# Side-chain chemistry of a minibinder against mannose-6-phosphate isomerase

This site on mannose-6-phosphate isomerase is built mostly from loops, with aromatic and aliphatic side chains lying among histidines and glutamates. The chemical problem is to cover the oily surfaces while compensating any polar groups that lose their water. The binder is a helical minibinder of 92 residues. All structures and changes in binding here are predicted, not measured.

Target sequence: MKKINVKEKLEKFSDYWSPRIVGELNGQQVKLAKLKGEFIWHSHEEEDEMFWIVKGKLKIEFKDKIVEIKENEFFIVPRGVEHKPIAEDEVHVMLFEPASTKHTGNEKHRLTNNDQEHL

Starting binder sequence: QSPQAREVDRLFAIYIRLVALFRAGRYRAAERGVRRAQRRARRGLRKVEALIAGDPGASPALAKDRREASIAIQGHLYLFRYLMKEVRRKLQ

Predicted complex (target, then binder):
Amino acid sequence: MKKINVKEKLEKFSDYWSPRIVGELNGQQVKLAKLKGEFIWHSHEEEDEMFWIVKGKLKIEFKDKIVEIKENEFFIVPRGVEHKPIAEDEVHVMLFEPASTKHTGNEKHRLTNNDQEHL
Amino acid sequence: QSPQAREVDRLFAIYIRLVALFRAGRYRAAERGVRRAQRRARRGLRKVEALIAGDPGASPALAKDRREASIAIQGHLYLFRYLMKEVRRKLQ
């Protein structure tokens, strides 16, 4: 057991749209990412997506509205909902979402094909 | 349109087609397609980052185009990662 300093972890990478796993609980992963730019319209078929803003602000465009999420706010996009994230300036976000697969004896082998970096 | 911007457009078209495969229940085909798309996107990202690092004299317009392409390709890798998670859950 040890505490995680979010700011220190965020200082360890500079690429965008590439979440790092910083913790895991109950089969869910806590991830940190940096976002920038106007993203594309998309939806996630099987997972809700939480955007918690650590620093900066994020806009999310939906078909009928735009939501602005500021520092220390979060928003949950339900699965199947089309959205377009817009990060006019660099945004630091925390994500909370299920792990790629259930843990099995072969978990490491499967994760190497689609893994996000543990940090 | 630059080669990097064309590659971003191609990656988007690939993503749309792969989502269509997933929605049609073509999970093994979608998995193979996502793997190929991830490799392609990673190669494209390395290429554009090398251009950024190796051409500090690029015009402001060309430099901006390359940075935007890098960010866009990173975004496509994010989407491919999620789609792969969804595909693999269906194949379990």
């Amino acid at each position: 057991m040890k505490k995680i300093n979010v700011k220190e972890k965020l200082e360890k990478f500079s690429d965008y749209w590439s979440p790092r796993i910083v913790g895991e609980l109950n089969g869910q992963q806590v991830k940190l990412a940096k976002l920038k730019g106007e993203f594309i319209w998309h939806s996630h078929e099987e997972e809700d997506e939480m955007f918690w803003i650590v620093k900066g602000k994020l806009k999310i465009e939906f078909k009928d509205k735009i939501v602005e999420i500021k520092e220390n706010e979060f928003f949950i996009v339900p699965r199947g909902v089309e959205h377009k994230p817009i990060a006019e300036d660099e945004v630091h976000v925390m994500l909370f979402e299920p792990a790629s697969t259930k843990h099995t004896g072969n978990e490491k082998h499967r994760l190497t094909n689609n893994d996000q970096e543990h940090l | 349109q630059s080669p990097q911007a064309r590659e971003v457009d191609r990656l988007f078209a690939i993503y749309i087609r792969l989502v269509a495969l997933f929605r049609a229940g073509r999970y093994r085909a979608a998995e193979r397609g996502v793997r190929r798309a991830q490799r392609r996107a990673r190669r494209g990202l390395r290429k554009v980052e090398a251009l950024i690092a190796g051409d500090p004299g690029a015009s402001p317009a060309l430099a901006k185009d390359r940075r935007e392409a890098s960010i866009a390709i990173q975004g496509h890798l994010y989407l491919f990662r999620y789609l792969m998670k969804e595909v693999r859950r269906k194949l379990q």

Each mutant is compared with the parent sequence, meaning the best design up to that point. Substitutions are always in the binder.

Mutant 1. Does M84->Y strengthen or weaken the modelled complex? Result: It does neither. On helix 3, methionine rests against target N114, and tyrosine keeps that contact while also reaching L111. The added surface apparently contributes little, and methionine stays.

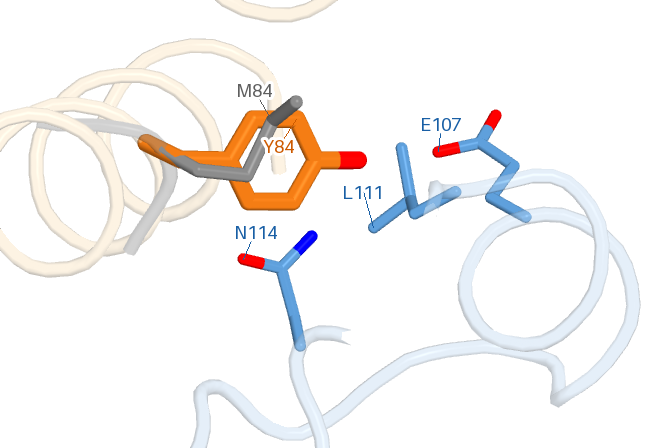
M84->Y near target E107, L111 and N114, with the old side chain gray, the new one orange and target residues blue. The close-ups each come from a single predicted structure, whose polar contacts are dashed; a bond that most other predictions lack is treated as absent in the text.

Mutant 2. Is Q92->Y a help, a hindrance or neither for predicted binding? Result: Neither, really. The binder's last residue lies in a loop and only grazes target T101 and K102. Tyrosine brushes target H103, E107 and R110 just as lightly, suggesting a peripheral position. Glutamine is retained.

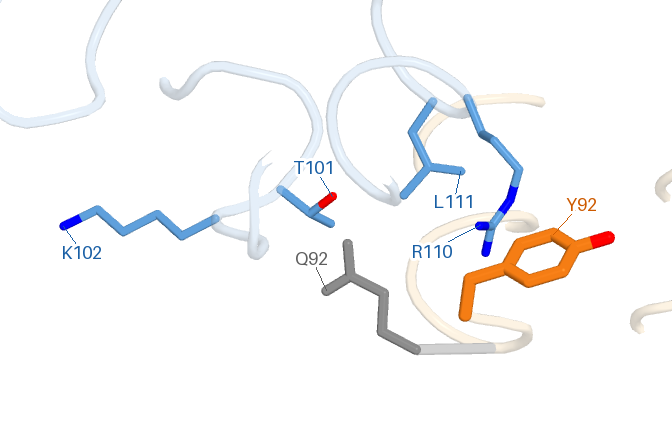
Q92->Y beside target T101, K102, R110 and L111.

Mutant 3. Does Y15->N compromise recognition of the target? Result: Yes, predicted recognition is severely compromised. The tyrosine on helix 1 lies against target I40, whereas the mutant cannot be placed reliably on the target. A small polar amide probably cannot replace the ring's broad cover of this hydrophobic side chain. Tyrosine stays.

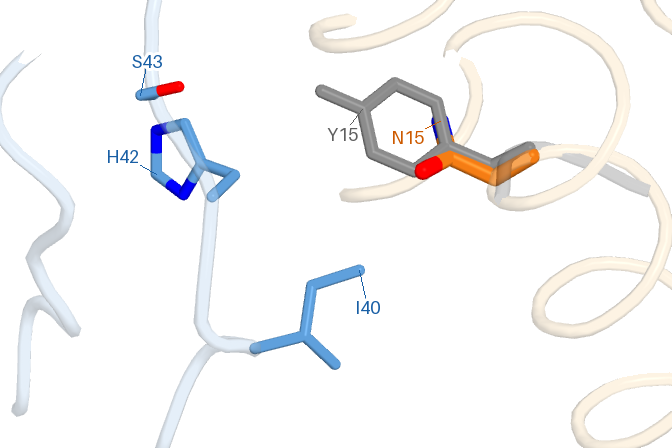
Y15->N overlaid on the parent's pose, with target I40, H42 and S43.

Mutant 4. Were the binder to carry R81->L, how would it fare relative to the parent sequence? Result: Far worse, by prediction. This helix 3 arginine contacts target Q116 and makes a backbone hydrogen bond to N114. With leucine, no dependable binding arrangement emerges. Arginine's long, polar reach may matter, but leucine also has a backbone, so the hydrogen bond alone does not explain the loss. Arginine is kept.

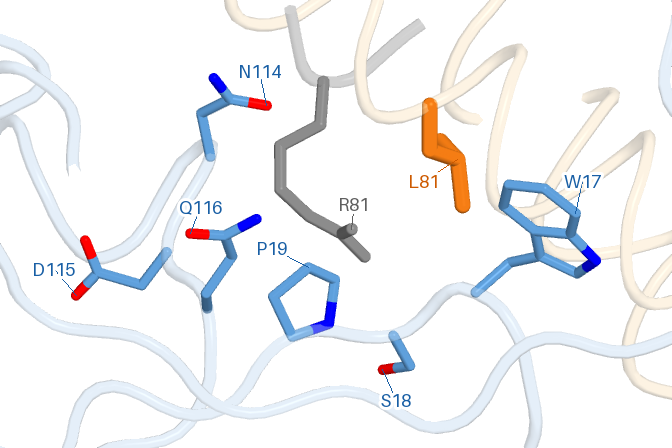
R81->L overlaid on the parent's pose, with target W17, N114 and Q116.

Mutant 5. Would the Y82->K mutant bind less well than the parent sequence? Result: No, it is predicted to bind better. Tyrosine on helix 3 sits against target H44, E47 and E97, hydrogen bonding to E97. Lysine keeps the H44 contact and forms salt bridges with target E47, E49 and E97, so a flexible cation seems to suit this acidic cluster better than a neutral ring. Elsewhere, binder Y15 gains a hydrogen bond to the backbone of target S43 and binder R23 settles against target E45, while binder R89 loses its packing against target E47. The substitution is carried forward.

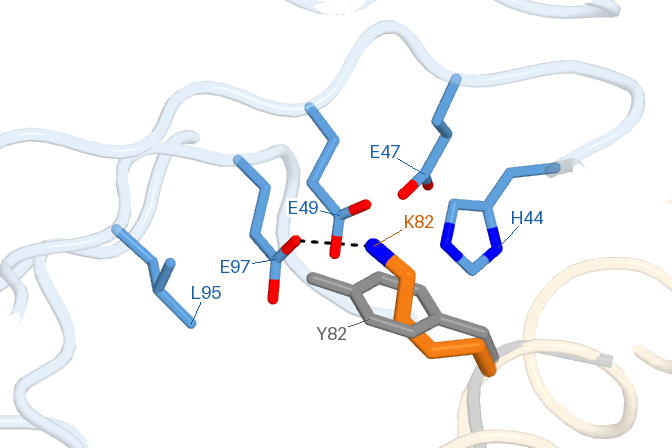
Y82->K among target H44, E47, E49 and E97.

Mutant 6. Would ordering H76->L give a better binder than the parent sequence? Result: No, an equivalent binder is expected. Histidine on helix 3 leans on target I40, while leucine merely skims target F39. The histidine contact appears dispensable, but with nothing gained, the parent sequence stands.

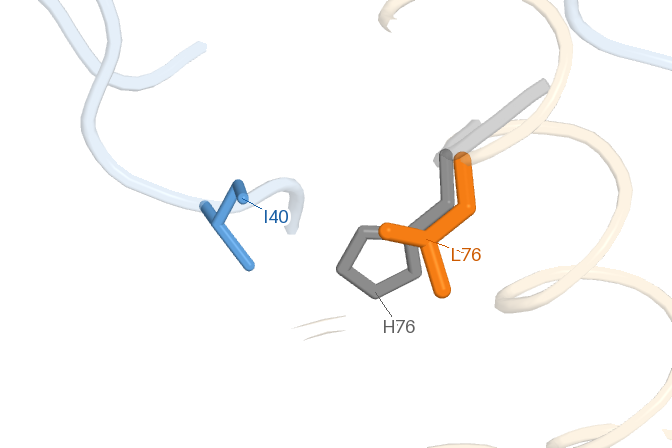
H76->L next to target I40.

Mutant 7. Does Y78->F strengthen or weaken the modelled complex? Result: It weakens it. Either ring on helix 3 fits against target W17 and P19, but phenylalanine lacks the hydroxyl that hydrogen bonds to target E49. That missing bond is the likeliest cause, although other contacts also change: binder Q38, for example, loses its hydrogen bond to target N114. Tyrosine remains.

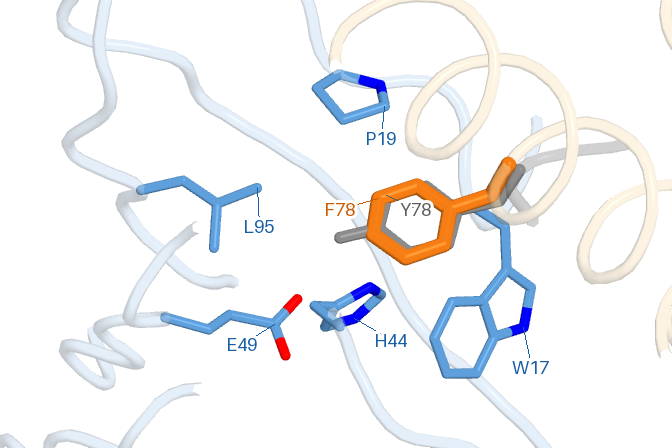
Y78->F with target W17, P19 and E49.

Mutant 8. What is the verdict on Y15->L: a help, a hindrance or neither? Result: A large hindrance to predicted binding. In this parent sequence, tyrosine hydrogen bonds to the backbone of target S43, and the leucine mutant yields no trustworthy placement. Taken with the asparagine result, this suggests that neither hydrophobicity nor polarity alone replaces a long aromatic side chain with a polar tip. Leucine is discarded.

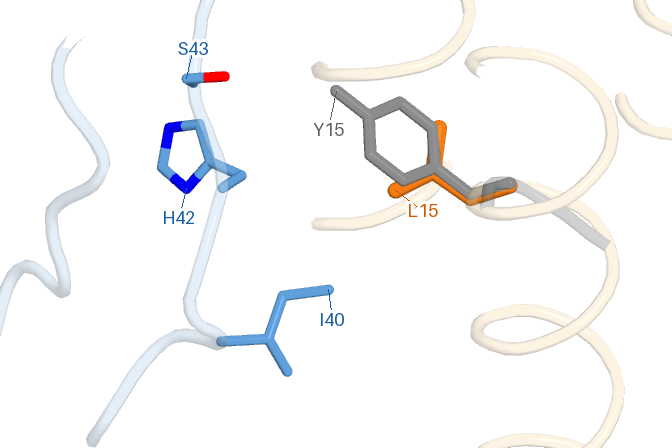
Y15->L overlaid on the parent's pose, with target I40, H42 and S43.

Mutant 9. Does I16->Y compromise recognition of the target? Result: No, predicted recognition improves. Isoleucine on helix 1 has no consistent partner, whereas tyrosine hydrogen bonds to the backbone of target W41. Its greater reach plausibly puts an idle position to work. Binder R23 also gains a salt bridge with target E82, while binder Y15 loses its bond to target S43 and binder H76 its contact with target I40. The substitution joins K82 in the parent sequence.

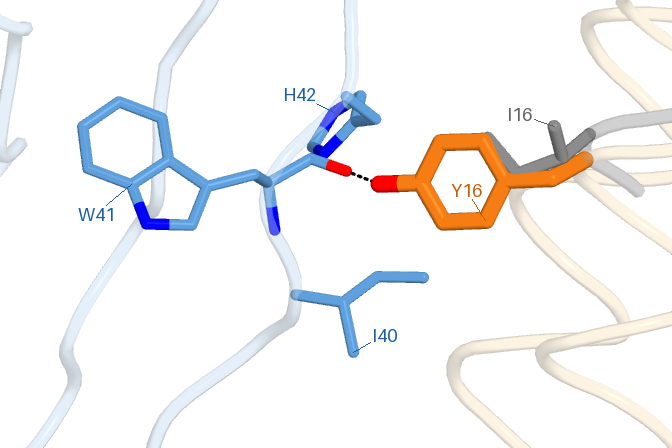
I16->Y alongside target I40, W41 and H42.

Mutant 10. Were the binder to carry F12->V, how would it fare against the target? Result: It is predicted to fare better than the parent sequence. Both side chains touch target I40 from helix 1, so the contacts do not explain the gain. Possibly the compact valine fits more easily beside the binder tyrosines at 15 and 16. Valine is carried forward.

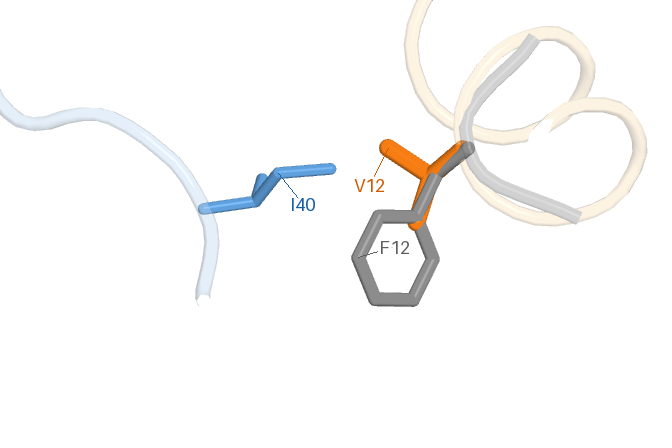
F12->V beside target I40.

Mutant 11. Would the Q74->F mutant bind less well than the parent sequence? Result: Yes, it is expected to bind less well. Glutamine on helix 3 lies against target Y16 and hydrogen bonds to its backbone. Phenylalanine meets target D15 and S18 instead, and binder I71 loses contact with target K36. A nonpolar ring beside polar residues seems a poor exchange for the amide's bond, and glutamine stays.

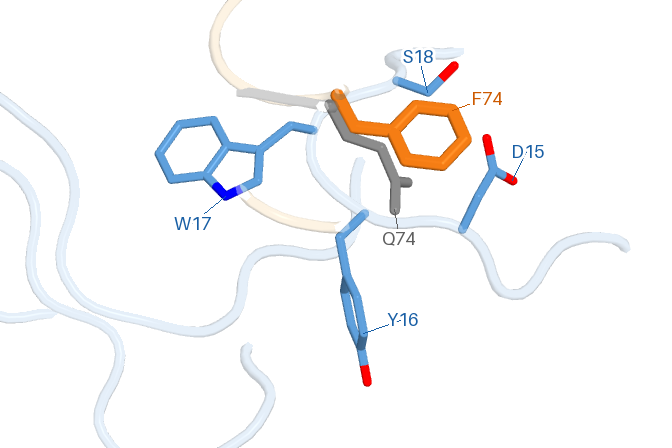
Q74->F near target D15, Y16, W17 and S18.

Mutant 12. Would ordering Y78->K give a better binder? Result: No, a far worse one is predicted. Tyrosine covers target W17 and P19 while bonding to E49, but the lysine mutant has no well-defined position on the target. Lysine could in principle pair with that glutamate, yet it lacks a flat aromatic face. Since phenylalanine costs less, the ring probably matters as well as the hydroxyl. Tyrosine is kept.

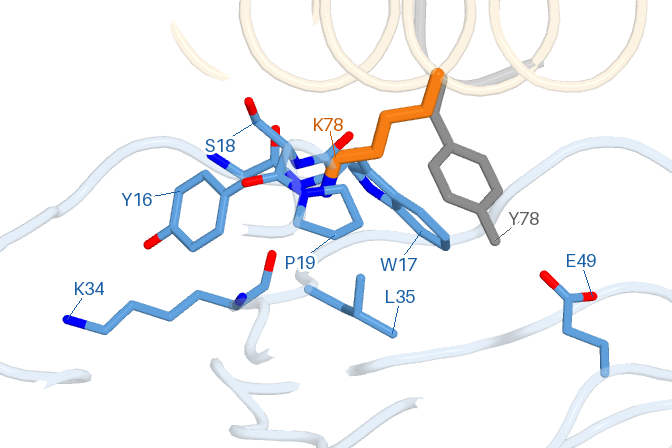
Y78->K overlaid on the parent's pose, with target W17, P19 and E49.

Mutant 13. Does G75->M strengthen or weaken the modelled complex? Result: It weakens it greatly. Glycine on helix 3 makes only glancing contact with target W17 and F39. Methionine presses against both and against E38, but the binder shifts, losing the salt bridge from its R23 to target E82 and the contact from its E86 to target H44. Having no side chain here probably lets the helix sit close, and glycine is retained.

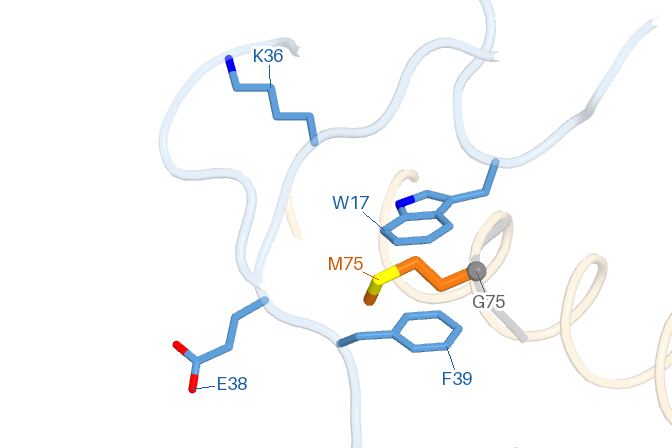
G75->M among target W17, K36, E38 and F39.

Mutant 14. Is Y15->T a help, a hindrance or neither for predicted binding? Result: A hindrance. Tyrosine now spans target I40 and H42, while threonine reaches only I40. Binder V12 and Y16 also lose contact with target I40, and binder Y16 gives up its bond to the backbone of target W41. The large ring thus appears to help seat its helix 1 neighbours. The parent sequence is unchanged.

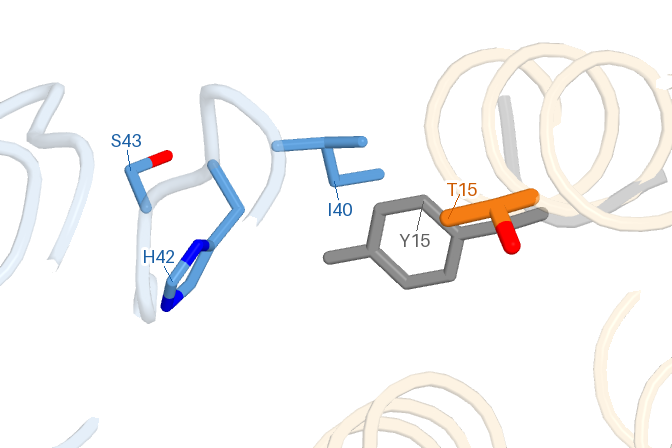
Y15->T with target I40, H42 and S43.

Mutant 15. Does Q74->V compromise recognition of the target? Result: Yes, predicted recognition suffers badly. Valine touches target W17 in place of glutamine's packing and backbone bond at target Y16. Binder I71 parts from target K36, and binder V12 and Y16 from target I40. Like phenylalanine, valine has no side-chain hydrogen bonding group, and the wider disruption may explain its greater cost. Glutamine remains.

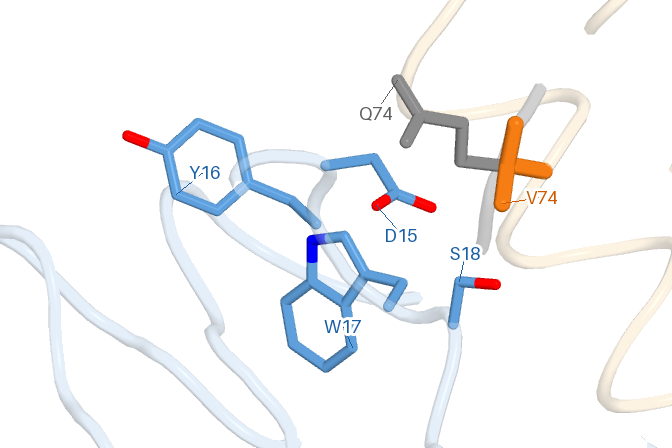
Q74->V near target D15, Y16, W17 and S18.

Mutant 16. Were the present parent sequence, with V12 and Y16 in place, to carry H76->L, how would it fare? Result: Predicted binding is on par. Histidine again contacts target I40, while leucine only brushes F39 and I40. The exchange appears tolerated in both backgrounds, and histidine stays.

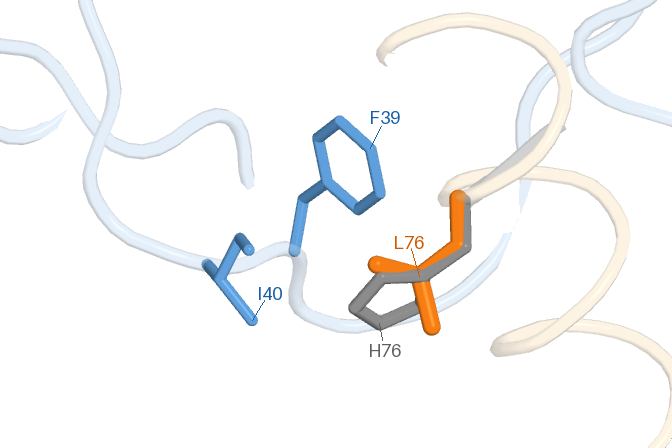
H76->L beside target F39 and I40.

Mutant 17. Would the K82->G mutant bind less well than the parent sequence? Result: Yes, weaker binding is predicted. Lysine lies along target H44 and pairs with E47 and E97, whereas glycine keeps no lasting contact. This supports the value of a positive charge here, though glycine may also loosen the helix. Lysine is retained.

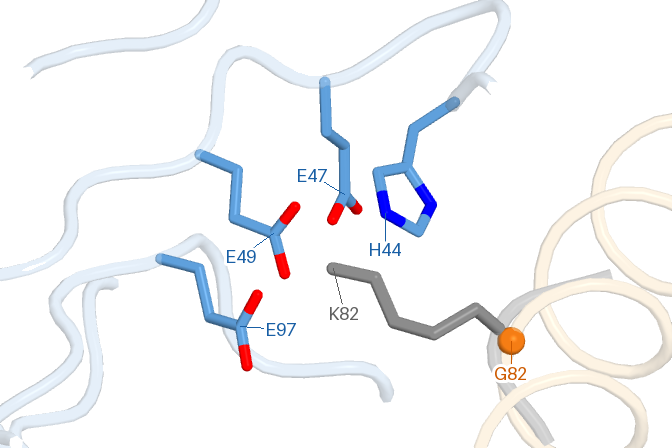
K82->G among target H44, E47, E49 and E97.

The best design overall is mutant 10, which carries F12->V/I16->Y/Y82->K. It is predicted to bind far better than the starting sequence, and its interface is modelled with confidence.

Final binder sequence: QSPQAREVDRLVAIYYRLVALFRAGRYRAAERGVRRAQRRARRGLRKVEALIAGDPGASPALAKDRREASIAIQGHLYLFRKLMKEVRRKLQ

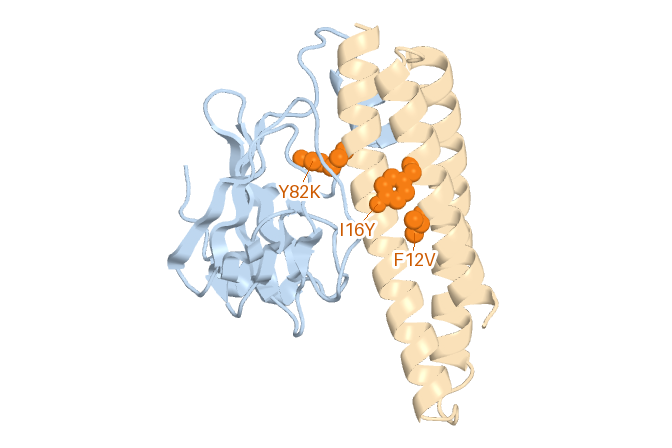
The whole final complex, with the target pale blue, the binder pale orange and the side chains of F12->V/I16->Y/Y82->K as orange spheres.

On binder helix 3, the predictions favor a hydrogen bonding glutamine at 74 for the backbone of target Y16, glycine at 75 for close approach, and tyrosine at 78, with its ring against target W17 and P19 and its hydroxyl toward E49. They also favor arginine at 81 and a lysine at 82 facing the target's glutamates. Binder K85, R89 and K90 add modelled salt bridges to target E46 or E47, although no mutant tests them.

On binder helix 1, the predictions favor a compact valine at 12 and tyrosines at 15 and 16, which together cover target I40 and H42 and bond to the backbone of W41. Binder positions 76, 84 and 92 are indifferent to the substitutions tried. The changes to avoid, by these predictions, are removing the tyrosine at 15 or 78, placing a nonpolar side chain at 74 or 81, adding bulk at 75, and stripping the charged side chain from 82.